# Designing a minibinder against an oxidoreductase domain protein

The target was an NADP-dependent oxidoreductase domain-containing protein from *Panagrolaimus*.

Target sequence: MSLYTVVTDTVVDIVYIAYDKTLEVWRVFEEFHSAGKVKQLGISNFYDPSAVARLYADATVKPSVIQNRFYSDSEYDTTIRKFCNENNIIYQSFWTLTANPIIINSNAVKKMAETRGVTTAQIFFRFMMDIGVVPLTGTANETHMKQDLAVLDMPSLSSDEIQMINDMLSDSI

Starting binder sequence: SDDDVVAEFEVNVPVPPADGNPDSVDMVPLRFVVTRSGEIRLVGARRISPDGSSVELSLAEARAILDEKLKRGRVLFLNPR

A model of the two together, with the target as the first chain:
């Protein structure tokens, strides 16, 4: 049996049919875009890098935004985030703080916050921006940036600080 | 029948969190079905908090969220679940 350990002998067919259905729905979304009803199309809760790349290749209107949880279960979407960077796709995270309480409450992040007179949440959001991720917050009803203006005005974290937080992400996988 | 459901999909909509925490969002996957005739029909929604707890929304509430999203939002998110 393949890695698609579904209970039926149609594991491959199920995946094949599911992708075809995903693409069928995407074609409807493309029609909405052509009609001027939406300006951009995106994908949410989609953690399979191969399926993302396949949909991107097959799409006439490319996904311009990918919106996922930023957590260890997906290995922090490292592969999808690289794909987004390479293809000018906006990567948005949601539940960013609540998924990472150990890192946010670490001594390193607390010290970064104390040094700057900001909160640990603001440090983690600045880190997210520095690695090319747009974290969604309570003011964001769109997938666009309606971020805390204070975070946007913060200087970038140092390369050493970014590396320290990246190391904590890697350790949590 | 032409009303038979042949596919499902969700459209994720971020909304302001019920607890008012400005550092977070609630997520509302609007659930749609595709019928054999090709109709796309909104059939439900849940409001999901970061802790994973959720509240079923009425169809009227789901419709209002969709309408606000289409009025303000320019991005449509496919959640292929």
């Amino acid at each position: 049996m393949s890695l698609y350990t579904v209970v039926t002998d149609t594991v491959v067919d199920i995946v094949y049919i599911a992708y075809d259905k995903t693409l069928e729905v995407w074609r409807v979304f493309e029609e909405f875009h052509s009609a001027g009803k939406v300006k951009q199309l995106g994908i949410s809760n989609f953690y399979d890098p191969s399926a993302v790349a396949r949909l991107y290749a097959d799409a006439t209107v490319k996904p311009s935004v990918i919106q996922n949880r930023f957590y260890s279960d997906s290995e922090y979407d490292t592969t999808i985030r690289k794909f987004c960077n390479e293809n000018n796709i906006i990567y948005q995270s949601f539940w960013t703080l609540t998924a990472n309480p150990i890192i946010i409450n670490s001594n390193a992040v607390k010290k970064m916050a104390e040094t700057r007179g900001v909160t640990t949440a603001q440090i983690f959001f600045r880190f997210m921006m520095d690695i090319g991720v747009v974290p969604l917050t309570g003011t964001a009803n769109e997938t666009h940036m309606k971020q805390d203006l204070a975070v946007l005005d913060m200087p970038s974290l140092s390369s050493d600080e970014i590396q320290m937080i990246n190391d904590m992400l890697s350790d949590s996988i | 029948s032409d009303d038979d459901v042949v596919a499902e999909f969700e459209v994720n909509v971020p909304v302001p969190p019920a607890d008012g925490n400005p550092d977070s969002v609630d997520m509302v996957p609007l659930r749609f079905v595709v019928t054999r005739s090709g109709e796309i029909r909104l059939v439900g929604a849940r409001r999901i908090s970061p802790d994973g707890s959720s509240v079923e929304l009425s169809l009227a509430e789901a419709r209002a969220i969709l309408d606000e999203k289409l009025k303000r939002g320019r991005v449509l998110f496919l959640n292929p679940r």

All structures and binding changes described here were predicted by computation, not observed in experiments.

## The binder's fifth strand and its surroundings

Round 1 changed leucine 78 to alanine in the fifth strand of the starting binder, the initial template. The variant was predicted to bind more weakly. Leu78 had rested against target Thr22, Val25, Trp26 and Phe29, with backbone hydrogen bonds to Gly42 and Ser44. Ala78 held no lasting contact and the binder docked differently, suggesting that leucine's nonpolar bulk helped anchor the strand.

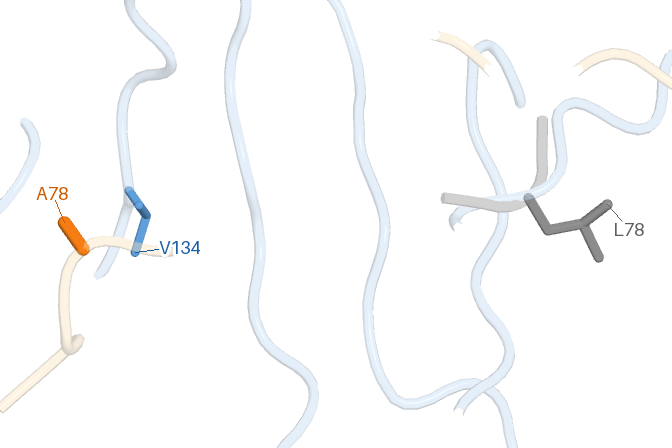
Leucine 78 to alanine near target Val134, with the old binder overlaid on the new pose, the old side chain gray, the new one orange and the target blue. In every panel, a dashed line is a polar contact in that particular model; the discussion ignores those that don't recur across predictions.

In round 2, substituting proline 80 to isoleucine in the loop after that strand had a positive predicted effect. Pro80 had touched target Phe46. Ile80 kept that contact, reached Ile43 and formed a backbone hydrogen bond with Ser44, while binder Asn79 and Arg81 engaged target Asn45. Proline lacks an amide hydrogen, so replacing it plausibly let the strand pairing extend. This design became the template.

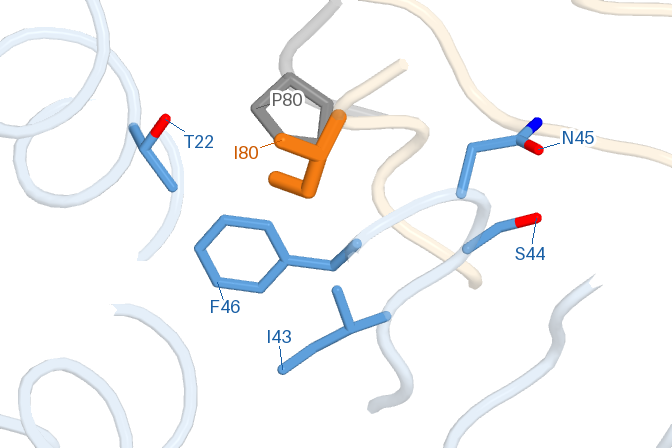
Proline 80 to isoleucine, with target Ile43, Ser44, Asn45 and Phe46.

Round 3 took leucine 78 to proline, and predicted binding was far weaker. The position lost its packing against target Val25, Trp26 and Phe29 and its bonds to Gly42 and Ser44, and the binder shifted. Proline probably disrupted both the strand pairing and the nonpolar fit.

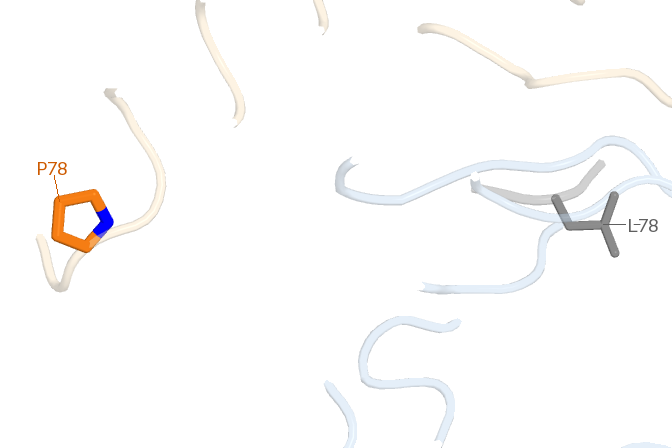
Leucine 78 to proline, with the old binder overlaid on the new pose and no target residue near enough to draw.

Round 4 changed glutamate 8 to leucine in the binder's first strand. The predicted effect was negative. Glu8 had only grazed target Val25, and Leu8 found no stable partner. The binder moved, gaining some packing along its fifth strand but losing the Pro17 contact with target Gly138 and the Arg74 backbone bond to target Gln40. Added hydrophobicity apparently offered little without a surface to cover.

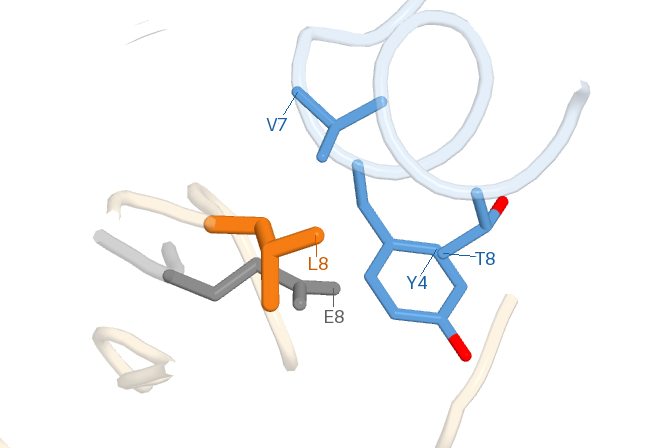
Glutamate 8 to leucine, with target Tyr4, Val7 and Thr8.

With leucine 78 to phenylalanine, the round 5 variant was predicted to bind more weakly. Phe78 still met target Trp26 and Phe29 and bonded to Ser44, but in a shifted pose it lost Val25 and exchanged its Gly42 backbone bond for one to Asp13. Alongside alanine and proline, this suggested that the site selected for leucine's size and shape as well as its nonpolar character.

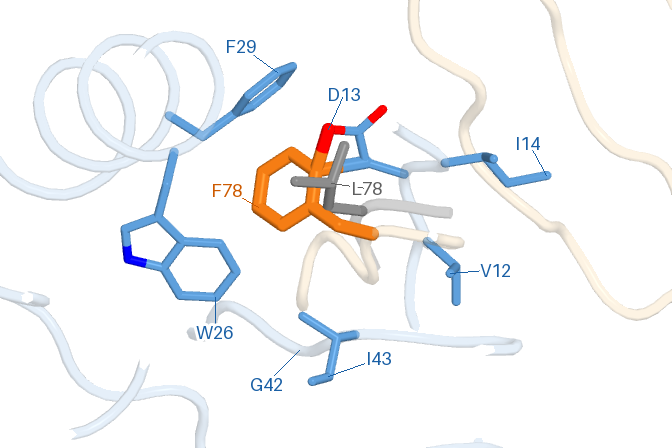
Leucine 78 to phenylalanine, with target Asp13, Trp26, Phe29 and Gly42.

Round 6 substituted arginine 74 to aspartate in the loop before the fifth strand, and predicted binding tightened. Arg74 had lain against target Lys39, bringing positive charges together. Asp74 gave up that packing but kept the backbone bonds to Lys39 and Gln40. Further backbone bonds joined binder Gly73 to target Lys39 and binder Pro22 to target Gly138. Relief of repulsion was a likely cause, although no salt bridge appeared. The substitution was carried forward.

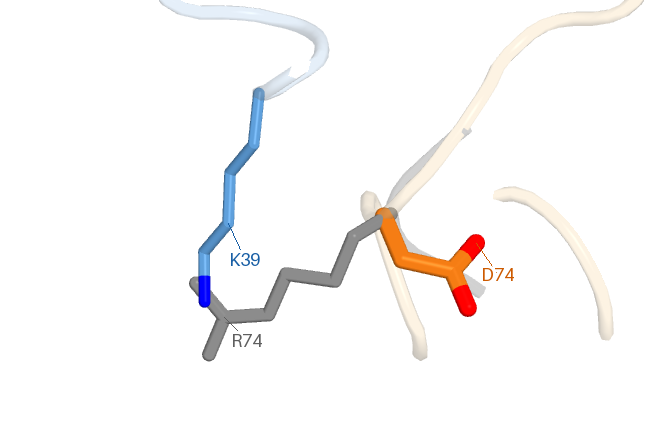
Arginine 74 to aspartate, beside target Lys39.

Round 7 combined valine 75 to serine with leucine 76 to phenylalanine, both in the fifth strand. Their predicted effect was negative. Val75 had contacted target Gln40, Leu41 and Val65, while Leu76 had nestled among Phe29, Phe32 and Val38 and paired with the backbone of Gln40 and Gly42. Neither replacement maintained a contact, and the binder shifted. Serine's polarity, phenylalanine's bulk or both could have been responsible.

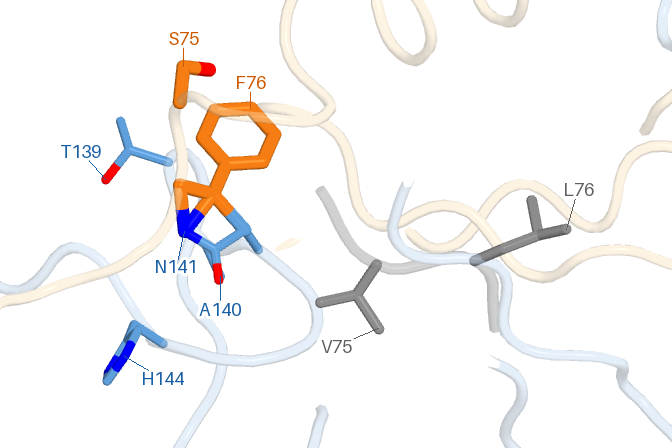
Valine 75 to serine and leucine 76 to phenylalanine near target Thr139, Ala140, Asn141 and His144, with the old binder overlaid on the new pose.

## Around target Trp95 and the Val25 helix

Round 8 changed aspartate 23 to lysine and valine 25 to tryptophan in the loop before the binder's second strand. The pair was predicted to bind far more weakly. Asp23 had touched target Leu97, and binder Val25 had met target Thr137 and hydrogen-bonded through its backbone to Trp95. The variant could not be placed reliably on the target, so there were no new contacts to interpret. The effects of reversed charge and added bulk could not be separated.

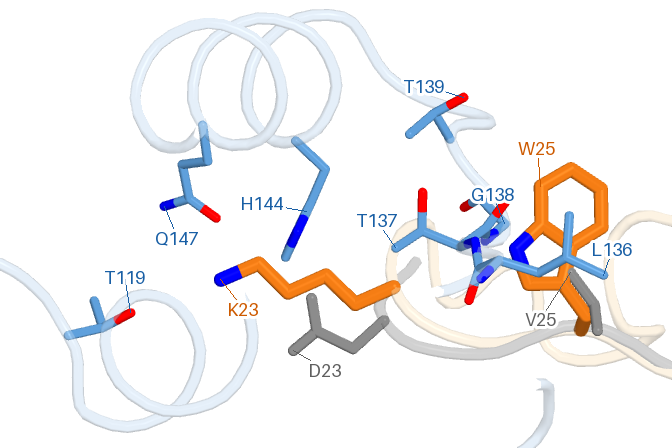
Aspartate 23 to lysine and valine 25 to tryptophan, overlaid on the earlier pose near target Leu136, Thr137 and Gly138.

In round 9, alanine 7 to leucine in the first strand accompanied isoleucine 80 to alanine, giving tighter predicted binding. Ala7 had made no lasting contact, whereas Leu7 reached Glu24 and Val25 on a target helix. Ala80 lost contact with target Asn45 but retained Ile43, Phe46 and the Ser44 backbone bond, and binder Leu78 gained contact with target Ile43. The new helix packing may have helped, though neither substitution was tested alone. Both entered the template.

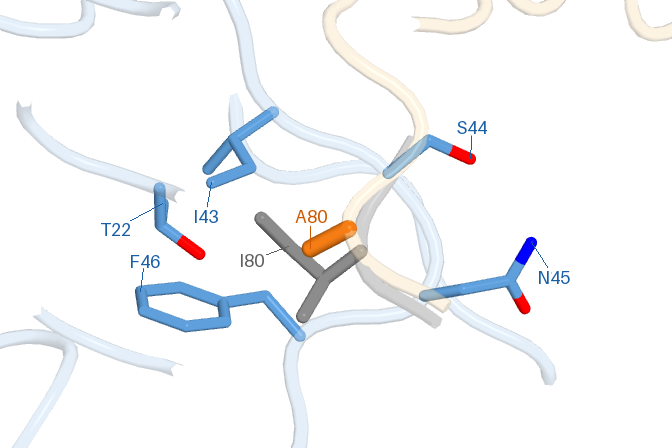
Isoleucine 80 to alanine, with target Ile43, Ser44, Asn45 and Phe46.

Round 10 took methionine 27 to tryptophan in the second strand, with a strongly negative predicted effect. Trp27 kept methionine's contacts with target Phe94 and Trp95 and added Leu136. However, binder Ile48 parted from target Trp95, and binder Leu78 and Ala80 from target Ile43. The rigid ring may have unsettled packing that flexible methionine allowed.

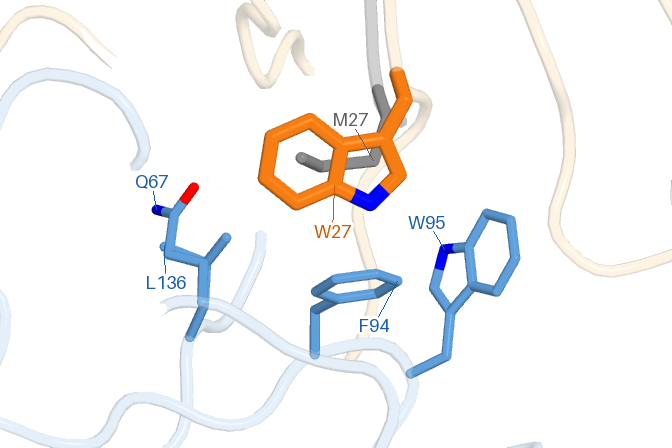
Methionine 27 to tryptophan, with target Gln67, Phe94, Trp95 and Leu136.

## The binder's helix, loops and pairing strand

Round 11 paired proline 17 to alanine, in a loop, with lysine 69 to alanine, in the binder's helix. Predicted binding was essentially unchanged, and the template was kept. Pro17 had merely brushed target Gly138, while Lys69 and both alanines had no persistent partner, consistent with peripheral roles.

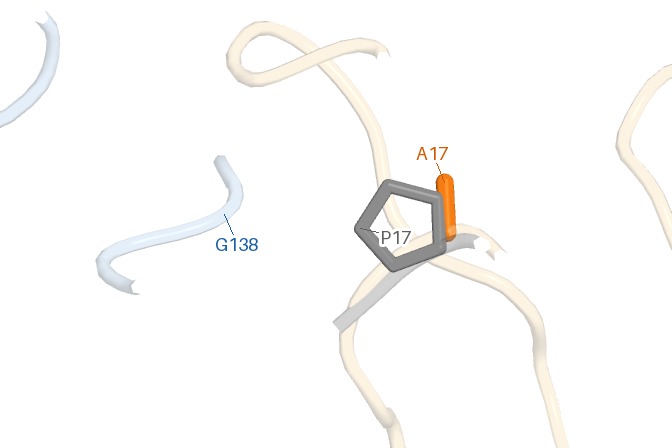
Proline 17 to alanine, near target Gly138.

Round 12 changed arginine 72 to glycine in the helix and phenylalanine 77 to tyrosine in the fifth strand. The variant was predicted to bind much more weakly. Phe77 had lain against target Gly42, Ile43, Val65 and Gln67, but Tyr77 only skimmed Phe29, Gln40 and Gly42. Position 72 had no stable contact in either form, though neighboring Gly73 lost its bond to target Lys39. The hydroxyl may have fitted poorly, or glycine may have loosened the helix.

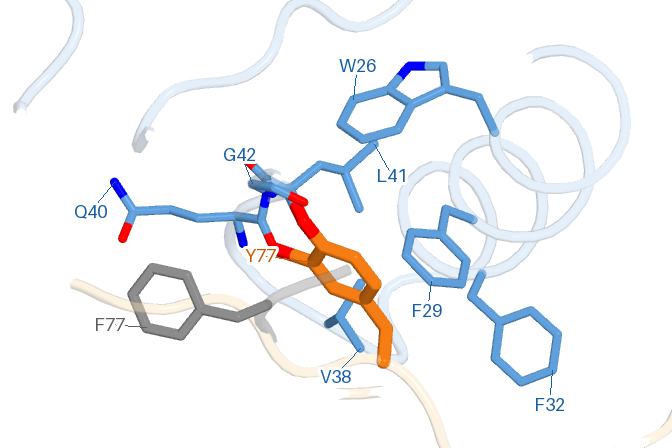
Phenylalanine 77 to tyrosine near target Phe29, Gln40 and Gly42, with the old binder overlaid on the new pose.

For round 13, proline 50 to phenylalanine in a loop joined phenylalanine 77 to histidine. The predicted effect was large and negative. Phe50 kept proline's contacts with target Trp95 and Thr98 and added Ala99, and His77 touched the same residues as Phe77, so local contacts did not explain the result. The binder did shift, losing backbone bonds from Pro22 to target Gly138 and from Gly73 to target Lys39. Either a more polar ring at 77 or an altered loop at 50 might have contributed.

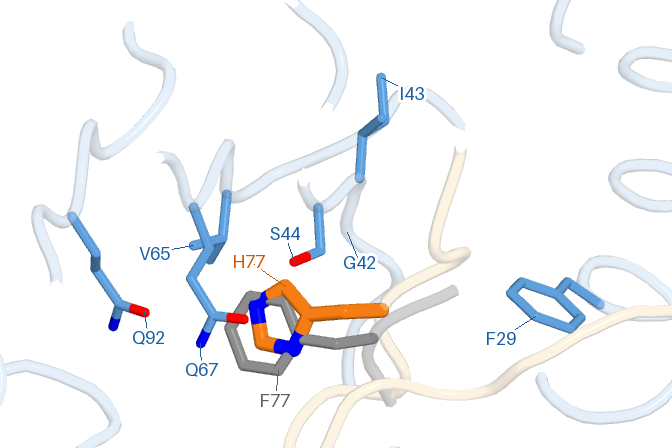
Phenylalanine 77 to histidine, with target Gly42, Ile43, Val65 and Gln67.

Round 14 substituted leucine 76 to lysine and, at the binder's C terminus, arginine 81 to lysine. Predicted binding was far weaker, and no dependable pose emerged. Leu76 had occupied the nonpolar patch of target Phe29, Phe32 and Val38, and Arg81 had touched Asn45. Burying a charge at 76 seemed more disruptive than the conservative exchange at 81, but neither was isolated.

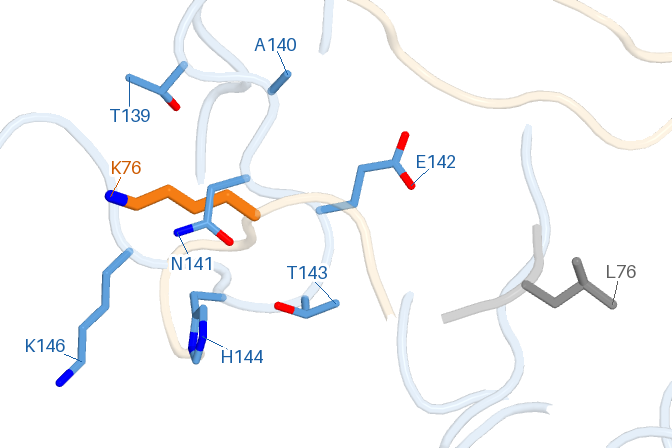
Leucine 76 to lysine, overlaid on the earlier pose, with target residues including Thr139, Glu142 and His144.

Round 15 changed alanine 64 to arginine in the binder's helix, and the predicted effect was neutral. Neither side chain consistently reached the target, which probably explained the tolerance. The template stayed as it was.

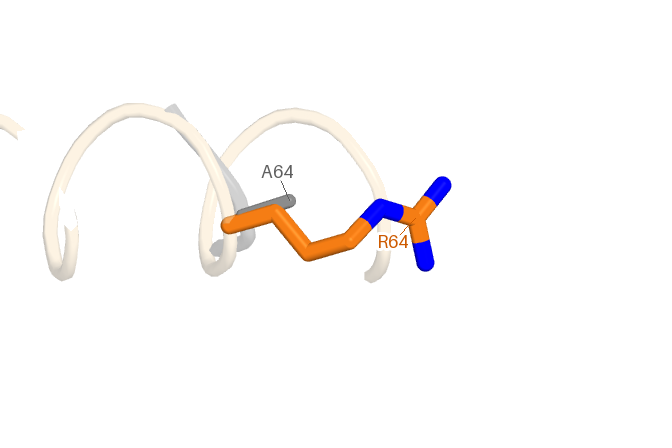
Alanine 64 to arginine, with no target residue near enough to draw.

## The interface as a whole

The best design was the template from round 9, predicted to bind far more tightly than the start, with a confidently modelled interface. Its net substitutions were alanine 7 to leucine, arginine 74 to aspartate and proline 80 to alanine.

Final binder sequence: SDDDVVLEFEVNVPVPPADGNPDSVDMVPLRFVVTRSGEIRLVGARRISPDGSSVELSLAEARAILDEKLKRGDVLFLNAR

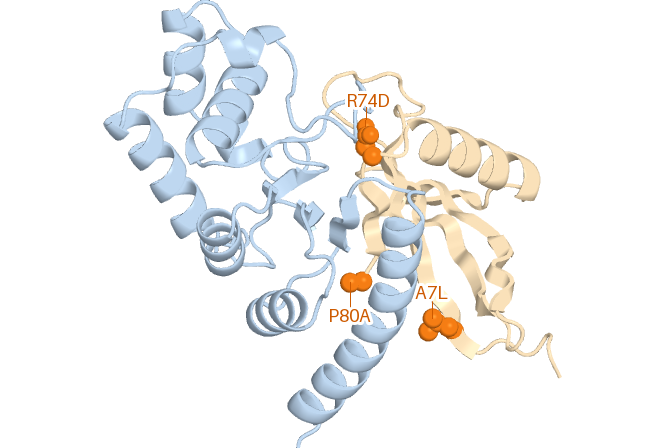
The final complex, with the target pale blue, the binder pale orange and side chains that differ from the start as orange spheres.

The predictions favored a binder whose residues 73 to 80 paired backbone to backbone with target Lys39 to Ser44. Nonpolar side chains of particular sizes lined this segment: Val75 and Phe77 toward target Val65, and Leu76 and Leu78 toward the target's aromatic helix face. The evidence was clearest for Leu78, where alanine, proline and phenylalanine each weakened predicted binding. Substitutions at 75 to 77 were disfavored too, but were tested only in pairs.

At the segment's ends, the predictions preferred aspartate to arginine at 74, beside target Lys39, and a residue at 80 able to donate a backbone hydrogen bond. Elsewhere they favored methionine over tryptophan at 27, against target Phe94 and Trp95, the original loop at 23 to 25, and possibly leucine at 7. They argued against proline within the pairing strand, polar or charged groups at its nonpolar positions, and extra bulk where a side chain already fitted.